Designing a nanobody against an Enterobacterales prophage protein

The target is a prophage protein from Enterobacterales, or possibly one domain of it.

Target sequence: MDKLTPCEVADVLFNLSRMLEVAQMLICDPEGEDIGYELLGFAQQRAAKAANNIEGVNYARTAA

Starting nanobody: QVQLVESGGGSVQAGGSLRLSCAASGTGFRILISGWFRQAPGKEREGVAALSGRRGSIYYADSVKGRFTVSLDNAKNTVYLQMNSLKPEDTALYYCAAAPVDADTIDPADAYFYWGQGTQVTVSA

Here is the predicted structure of the unmutated complex.
């Protein structure tokens, strides 16, 4: 798996920002809450994956 | 590689109907969570409808309840928005957005939430 370049990190962050906007909108309405939390879970998984795959960063070394 | 293509927009008189389509093009992408959003000039973007294919949940904004219906055709990998009893206030650029199924294999370069380019809906008084 190739590491994310700075431009790809920016693209991921923009995608996450849009996804979180939608999730927040849905969670604020009880009828949309189920879908909103599902989308929030996708955003969390995406962010965690990206953080572990950034070019020039060794996240695992700093954690332990 | 994945594109969402909206179609079905246009001009209609108040009280009319339009059906928007949002088809996912590309290999390996299946719609799981999808929604429709709209933005009129000078206004904030707002959510219109959302659907989860996994859970079967459906959401509508209060301003469109009873008039709009969202649906997903899995065979065509296409989400639809049926808009009835249209009002001039519904005039906006309508966007679809979708998240894929099959997130077990996560590629850092892939987007997990895709947006269409938008289709214009204009409702005349």
């Amino acid at each position: 798996m190739d590491k994310l370049t700075p431009c790809e990190v920016a693209d991921v962050l923009f995608n996450l920002s849009r996804m979180l906007e939608v999730a927040q909108m849905l969670i604020c309405d009880p009828e949309g809450e189920d879908i909103g939390y599902e989308l929030l879970g996708f955003a969390q998984q995406r962010a965690a994956k990206a953080a572990n795959n950034i070019e020039g960063v060794n996240y695992a070394r700093t954690a332990a | 590689q994945v594109q969402l293509v909206e179609s079905g927009g246009g001009s209609v008189q108040a009280g009319g109907s339009l059906r928007l389509s949002c088809a996912a093009s590309g290999t390996g992408f299946r719609i799981l969570i999808s929604g429709w959003f709209r933005q009129a000039p000078g206004k904030e973007r707002e959510g219109v409808a959302a659907l989860s294919g996994r859970r079967g949940s459906i959401y509508y904004a209060d301003s469109v309840k009873g008039r709009f219906t969202v649906s997903l055709d899995n065979a065509k990998n296409t989400v639809y928005l049926q808009m009835n009893s249209l009002k001039p206030e519904d005039t906006a650029l309508y966007y679809c957005a979708a998240a894929p199924v099959d997130a077990d294999t996560i590629d850092p370069a892939d987007a997990y939430f895709y947006w269409g380019q938008g289709t214009q809906v204009t409702v005349s008084a």

The site is mostly helical. Its hydrophobic residues include Met19, Val22, Met25, Leu26, Ile35, Leu39 and Phe42. Asp29, Glu31, Asp34 and Glu38 are acidic, while Arg18, Arg46 and Lys49 are basic. Numbering is sequential along each chain, not by an antibody scheme.

Nothing here is measured: all structures and outcomes are computed. Each mutant is made from the incumbent, the best design so far, and compared with it. Mutated residues always belong to the binder, and the partners they contact to the target.

How do Asp107 to Leu, Asp110 to Ser and Phe113 to His affect the bound state? Prediction: it is destabilised. No reliable pose emerges. In the incumbent's CDR3, Phe113 rests on Met19, Val22 and Leu39, and the backbone of Asp110 hydrogen-bonds to Arg46. A more polar histidine may suit that hydrophobic patch poorly.

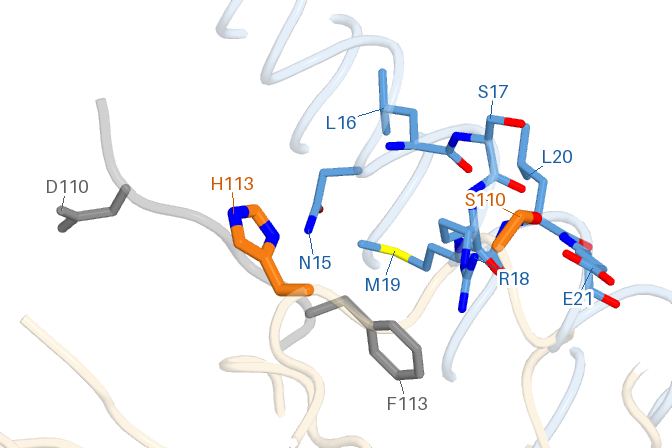
Phe113 to His and Asp110 to Ser on the earlier pose near target Asn15, Arg18 and Met19, with old side chains gray, new ones orange and target residues blue. Each close-up shows one of several predicted models, with close polar atoms joined by dashes; the text follows the consensus of the predictions, so the two can differ.

Does binding survive Arg55 to Asp, Ile58 to Thr, Ile106 to Pro and Ala109 to Glu intact? Prediction: yes, about intact, and the incumbent stays. CDR2 loses Arg55's salt bridges to Asp34 and Glu38, and position 106 its backbone bond to Lys49. Glu109 now meets Gln45 and Lys49, which may compensate.

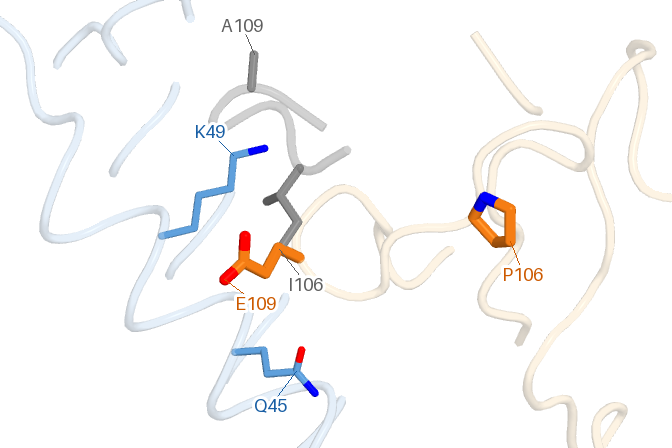
Ala109 to Glu and Ile106 to Pro near target Gln45 and Lys49, with the old binder on the new pose.

Would Ser52 to Val, Ile58 to Val, Ile106 to Tyr and Ala109 to His make a stronger or weaker candidate? Prediction: weaker, it seems. The mutant cannot be placed with confidence. Valine lacks the hydroxyl for Ser52's hydrogen bond to Glu38, one possible cause among four changes.

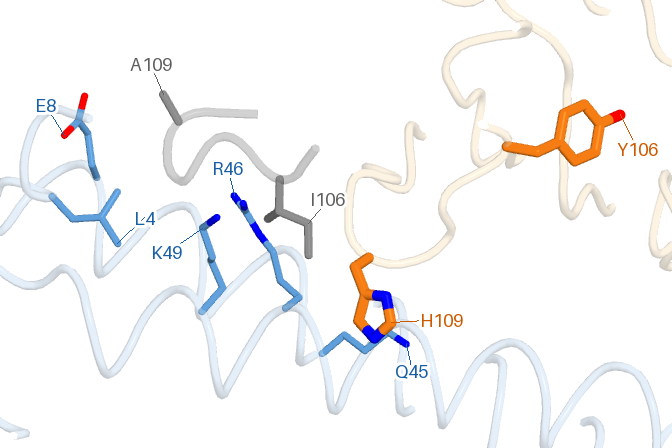
Ala109 to His and Ile106 to Tyr on the earlier pose near target Gln45, Arg46 and Lys49.

Which binds more tightly, the incumbent or a mutant with Ile106 to Met, Asp107 to Pro and Phe113 to Glu? Prediction: the incumbent. The mutant's pose is uncertain. Putting a charge where Phe113 lies among hydrophobic side chains is probably costly, and proline may also constrain the loop.

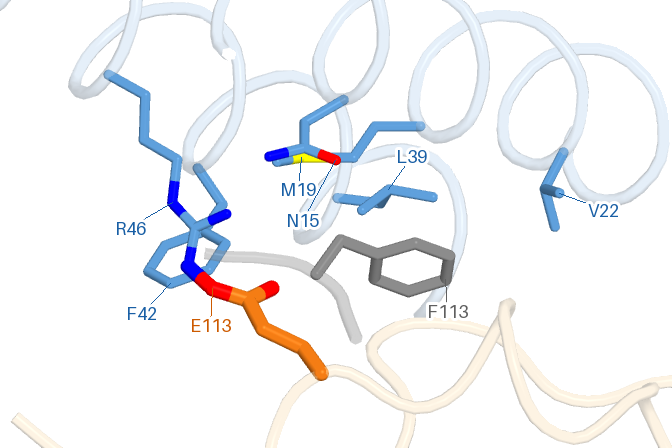
Phe113 to Glu near target Met19, Val22 and Leu39.

What is the impact of Tyr59 to Thr, Asp110 to Ser and Phe113 to Thr on the bound state? Prediction: it is less stable. There is no dependable pose. Tyr59 in CDR2 covers Leu26, Asp29, Glu31 and Gly32, and a short threonine is unlikely to replace either its ring or that of Phe113.

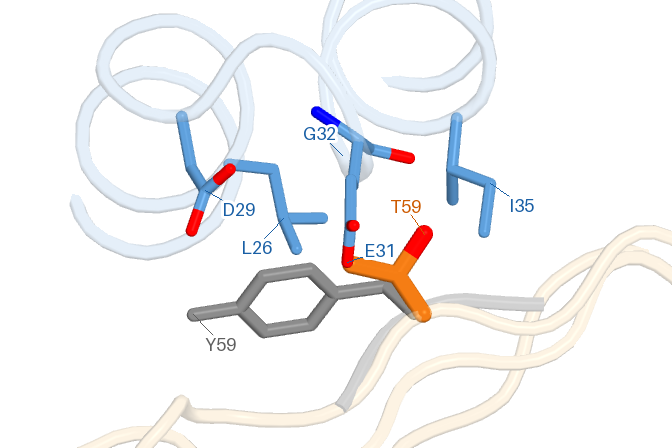
Tyr59 to Thr on the earlier pose near target Leu26, Asp29 and Glu31.

Does binding hold up under Leu32 to Val, Ser57 to Thr and Tyr59 to Phe? Prediction: yes, about unchanged, so the incumbent remains. Phe59 keeps all of tyrosine's partners, suggesting that the ring matters more than the hydroxyl. Thr57 still touches Ile35 but drops the hydrogen bond to Asp34.

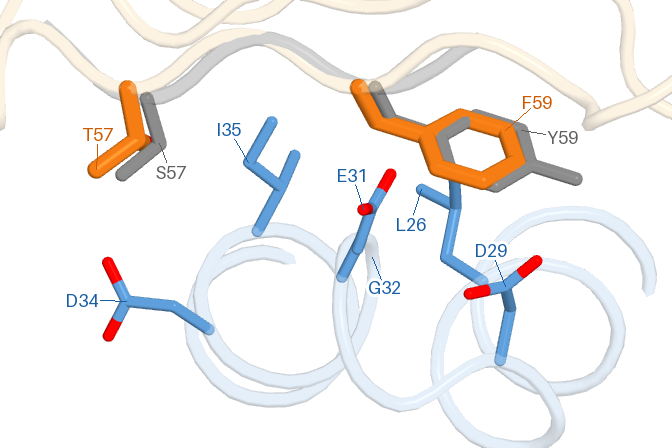
Tyr59 to Phe and Ser57 to Thr near target Leu26, Asp34 and Ile35.

Is a mutant with Arg55 to Leu, Tyr59 to Arg and Pro108 to Asp a stronger or weaker candidate? Prediction: weaker. No convincing complex forms. The mutations remove Arg55's salt bridges, the ring at 59 and a proline that sits against Leu4, Lys49 and Asn53. Their effects cannot be separated.

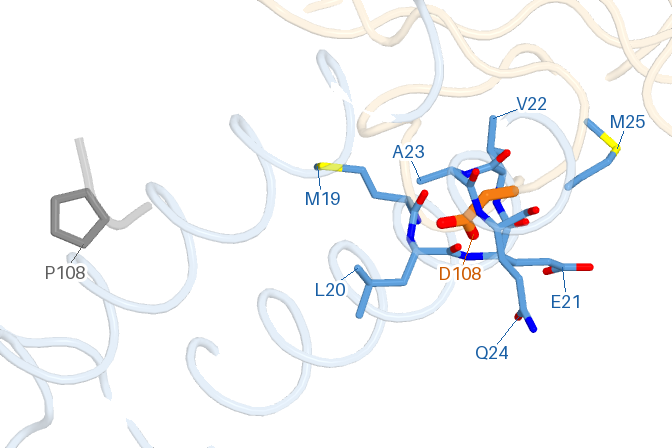
Pro108 to Asp on the earlier pose, with target Met19 through Met25.

Compare the incumbent with a mutant carrying Pro108 to Phe, Ala109 to Asp and Ala111 to Val: which binds more tightly? Prediction: the mutant, which becomes the incumbent. Phe108 gives up proline's contacts and joins Val111 against Phe42, while Asp109 reaches Gln45. Both alanines had only grazed the target. Binder Asp107 and Asp110 gain salt bridges to Lys49 and Arg46, respectively. Covering Phe42 while pairing nearby charges plausibly explains the gain.

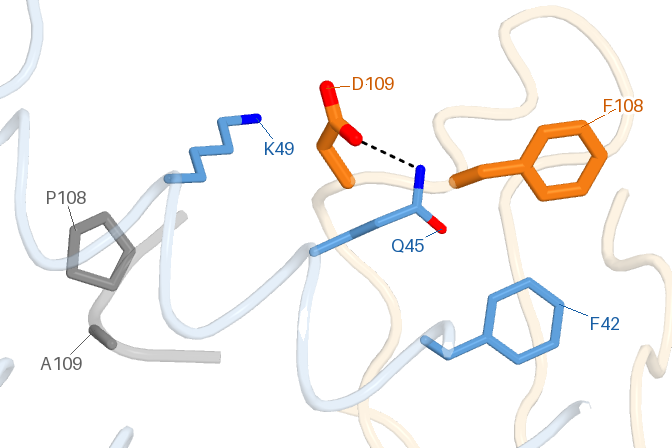
Pro108 to Phe and Ala109 to Asp near target Phe42, Gln45 and Lys49, with the old binder on the new pose.

How would you characterise the effect of Arg55 to His, Pro100 to Ile and Tyr112 to Val on the bound state? Prediction: it is greatly stabilised, and all three are carried forward. The contacts do not explain this. His55 touches Glu38 without arginine's salt bridges, position 100 stays off the target, and Val112 only brushes Asn15 and Arg46, where tyrosine made firmer contact.

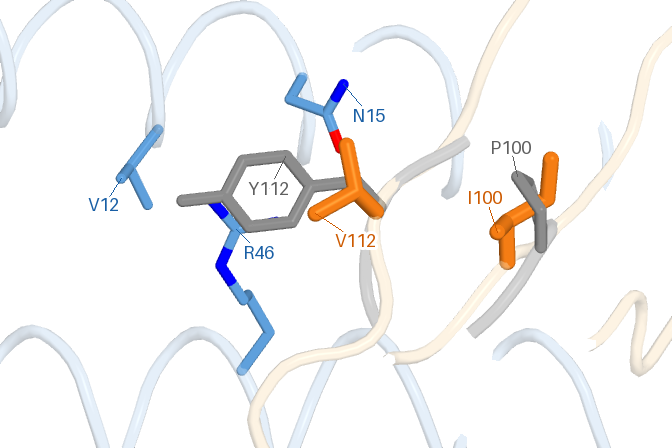
Tyr112 to Val and Pro100 to Ile, with target Val12, Asn15 and Arg46.

Does binding survive Ser52 to Arg, Ser57 to Asn and Phe113 to Gly intact? Prediction: no, it weakens greatly. Arg52 gains a salt bridge to Glu38 as binder Arg54 loses its own, and Asn57 bonds to Asp34. Gly113 keeps the backbone bond to Asn15 but abandons Arg18, Met19, Val22 and Leu39, the likeliest cost.

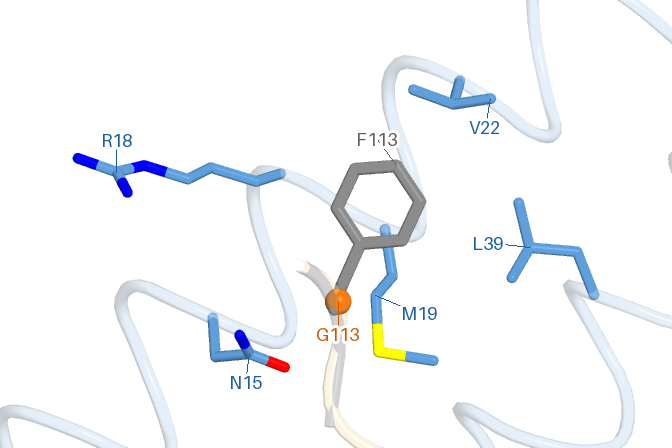
Phe113 to Gly near target Arg18, Met19, Val22 and Leu39.

Would Ser57 to Glu, Asp109 to Gln and Phe113 to Leu give a stronger or weaker candidate? Prediction: neither; it seems equivalent and is not kept. Leu113 retains phenylalanine's partners except Leu39, so a bulky aliphatic group appears sufficient. Gln109 loses the salt bridge to Lys49 and Glu57 lies near the like charges of Asp34 and Glu38, without evident net cost.

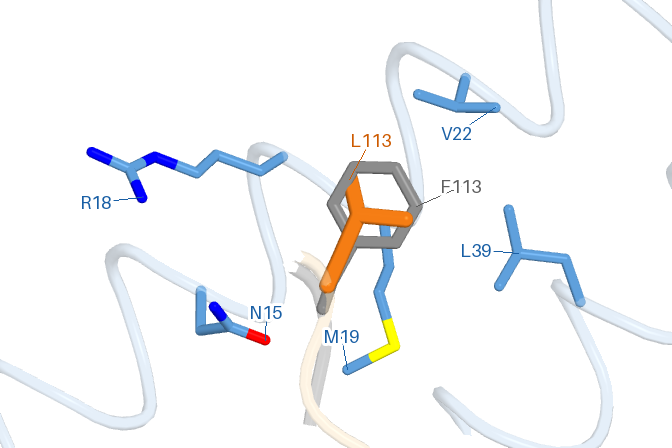
Phe113 to Leu near target Arg18, Met19, Val22 and Leu39.

Which is the tighter binder, the incumbent or a mutant with Leu32 to His, Tyr59 to Lys, Asp109 to Ile and Val112 to Ala? Prediction: the incumbent, by far. The mutant has no trustworthy pose. It forfeits Leu32's hydrophobic contact from CDR1 to Phe42, Asp109's charge pairing with Lys49, and the ring at 59. Any of these could contribute.

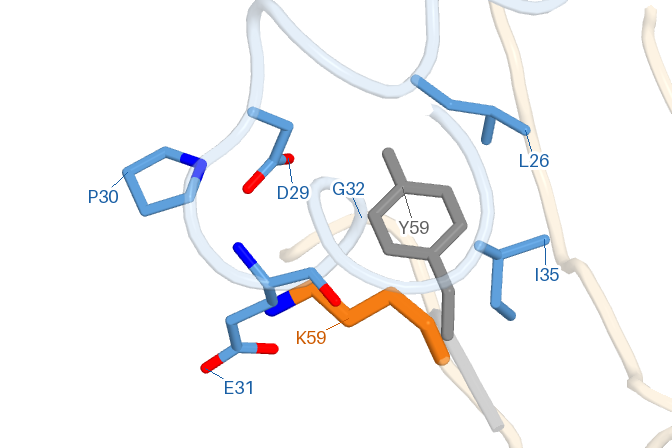
Tyr59 to Lys on the earlier pose near target Leu26, Asp29 and Glu31.

What do Arg54 to Tyr, Val112 to Leu and Phe113 to Ser do to the bound state? Prediction: they destabilise it. Tyr54 loses arginine's salt bridge to Glu38 and contact with Phe42. Ser113 keeps the backbone bond but packs only against Met19. Leu112's closer contact with Asn15 apparently cannot compensate.

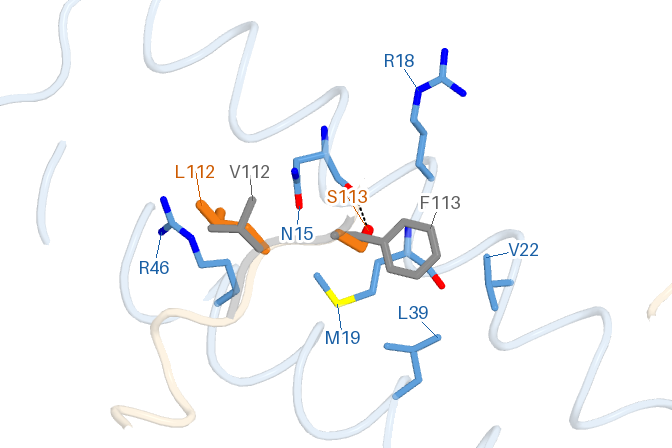
Phe113 to Ser and Val112 to Leu near target Asn15, Met19 and Arg46.

Does binding come through Ile33 to Val, Ser52 to His and Ser57 to Trp intact? Prediction: no, it weakens. Val33 in CDR1 keeps Ile35 and Leu39 but loses Glu38 and Phe42. His52 preserves the hydrogen bond to Glu38, and Trp57 adds contact with Asp34. Binder Arg54 and His55 both lose Glu38, perhaps displaced by the larger neighbours.

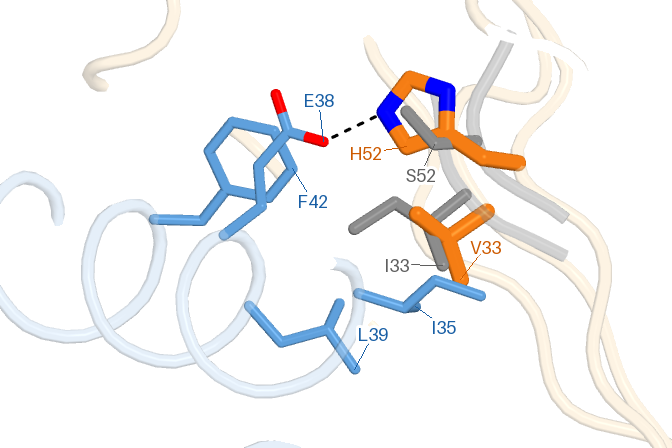
Ile33 to Val and Ser52 to His near target Ile35, Glu38, Leu39 and Phe42.

Would Ile33 to Val, Ala50 to Tyr, Ile106 to Asp and Phe113 to Tyr make a stronger or weaker candidate? Prediction: stronger, it seems, and it becomes the incumbent. Where alanine hardly reached the target, Tyr50 in CDR2 spreads over Val22, Met25 and Leu26, partly taking over from framework Phe37. This may outweigh Val33 leaving Phe42 and Tyr113 leaving Val22 and Leu39. Position 106 makes no lasting contact before or after.

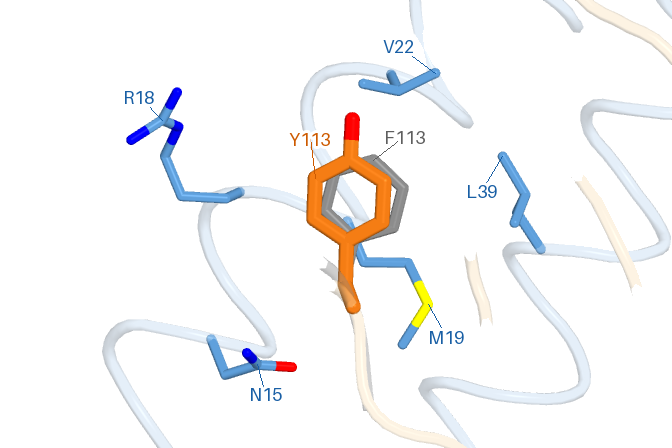
Phe113 to Tyr near target Arg18, Met19, Val22 and Leu39.

Compare the incumbent with a mutant carrying Val33 to Ile, Tyr50 to Ala and Val111 to Ala: which binds more tightly? Prediction: the incumbent, by a wide margin. Ile33 regains Phe42, but Ala111 leaves it, and Ala50 cannot reach Val22 or Met25. This supports bulk at 50 or 111 without isolating either.

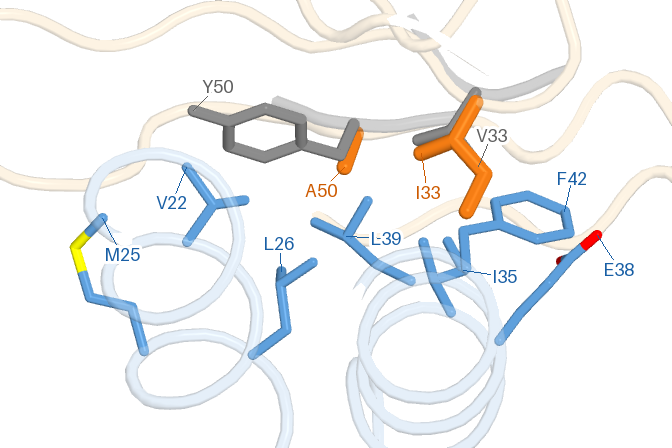
Val33 to Ile and Tyr50 to Ala near target Val22, Met25, Leu26 and Phe42.

How does the bound state respond to Leu32 to Val, Arg54 to Thr, Ser57 to Asn and Tyr59 to Asp? Prediction: it is strongly destabilised. No credible pose is found. Threonine cannot form Arg54's salt bridge to Glu38, and Asp59 replaces a ring with a negative charge that Asp29 and Glu31 would probably repel.

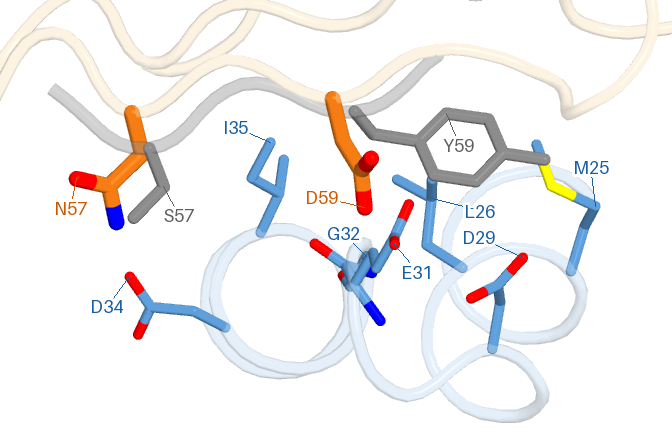
Tyr59 to Asp and Ser57 to Asn on the earlier pose near target Asp29, Glu31 and Asp34.

The best design is the mutant that introduces Tyr50. It is predicted to bind far better than the start, with moderate confidence in the modelled interface.

Final nanobody: QVQLVESGGGSVQAGGSLRLSCAASGTGFRILVSGWFRQAPGKEREGVAYLSGRHGSIYYADSVKGRFTVSLDNAKNTVYLQMNSLKPEDTALYYCAAAIVDADTDDFDDVVYYWGQGTQVTVSA

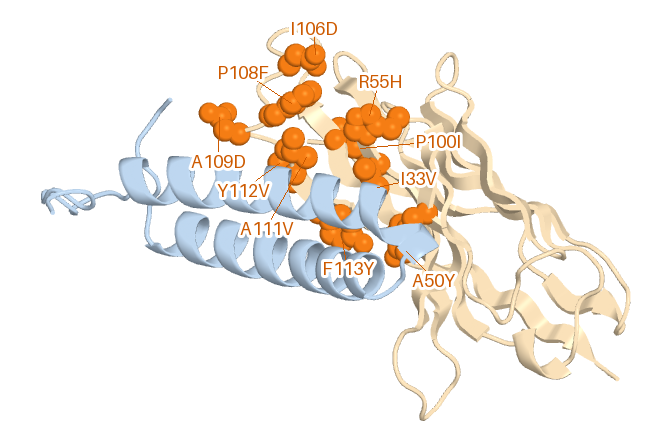
The final complex, with the target pale blue, the binder pale orange and side chains that differ from the start as orange spheres.

The predictions favor hydrophobic coverage edged with matching charges, though no mutation is tested alone. Binder position 113 suits Phe, Tyr or Leu against target Arg18 and Met19. Position 59 suits an aromatic ring over target Leu26 and the adjoining loop. Tyr50 covers target Val22, Met25 and Leu26, while Leu32, Phe108 and Val111 surround target Phe42. At the edges, binder Ser52 and Arg54 engage target Glu38, and binder Asp109 and Asp110 pair with target Lys49. The predictions disfavor small polar residues, glycine, histidine or glutamate at 113, non-aromatic residues at 59, and shrinking 50 and 111 together. They also argue against replacing Arg54 or enlarging 52, since every mutant that does either ranks lower.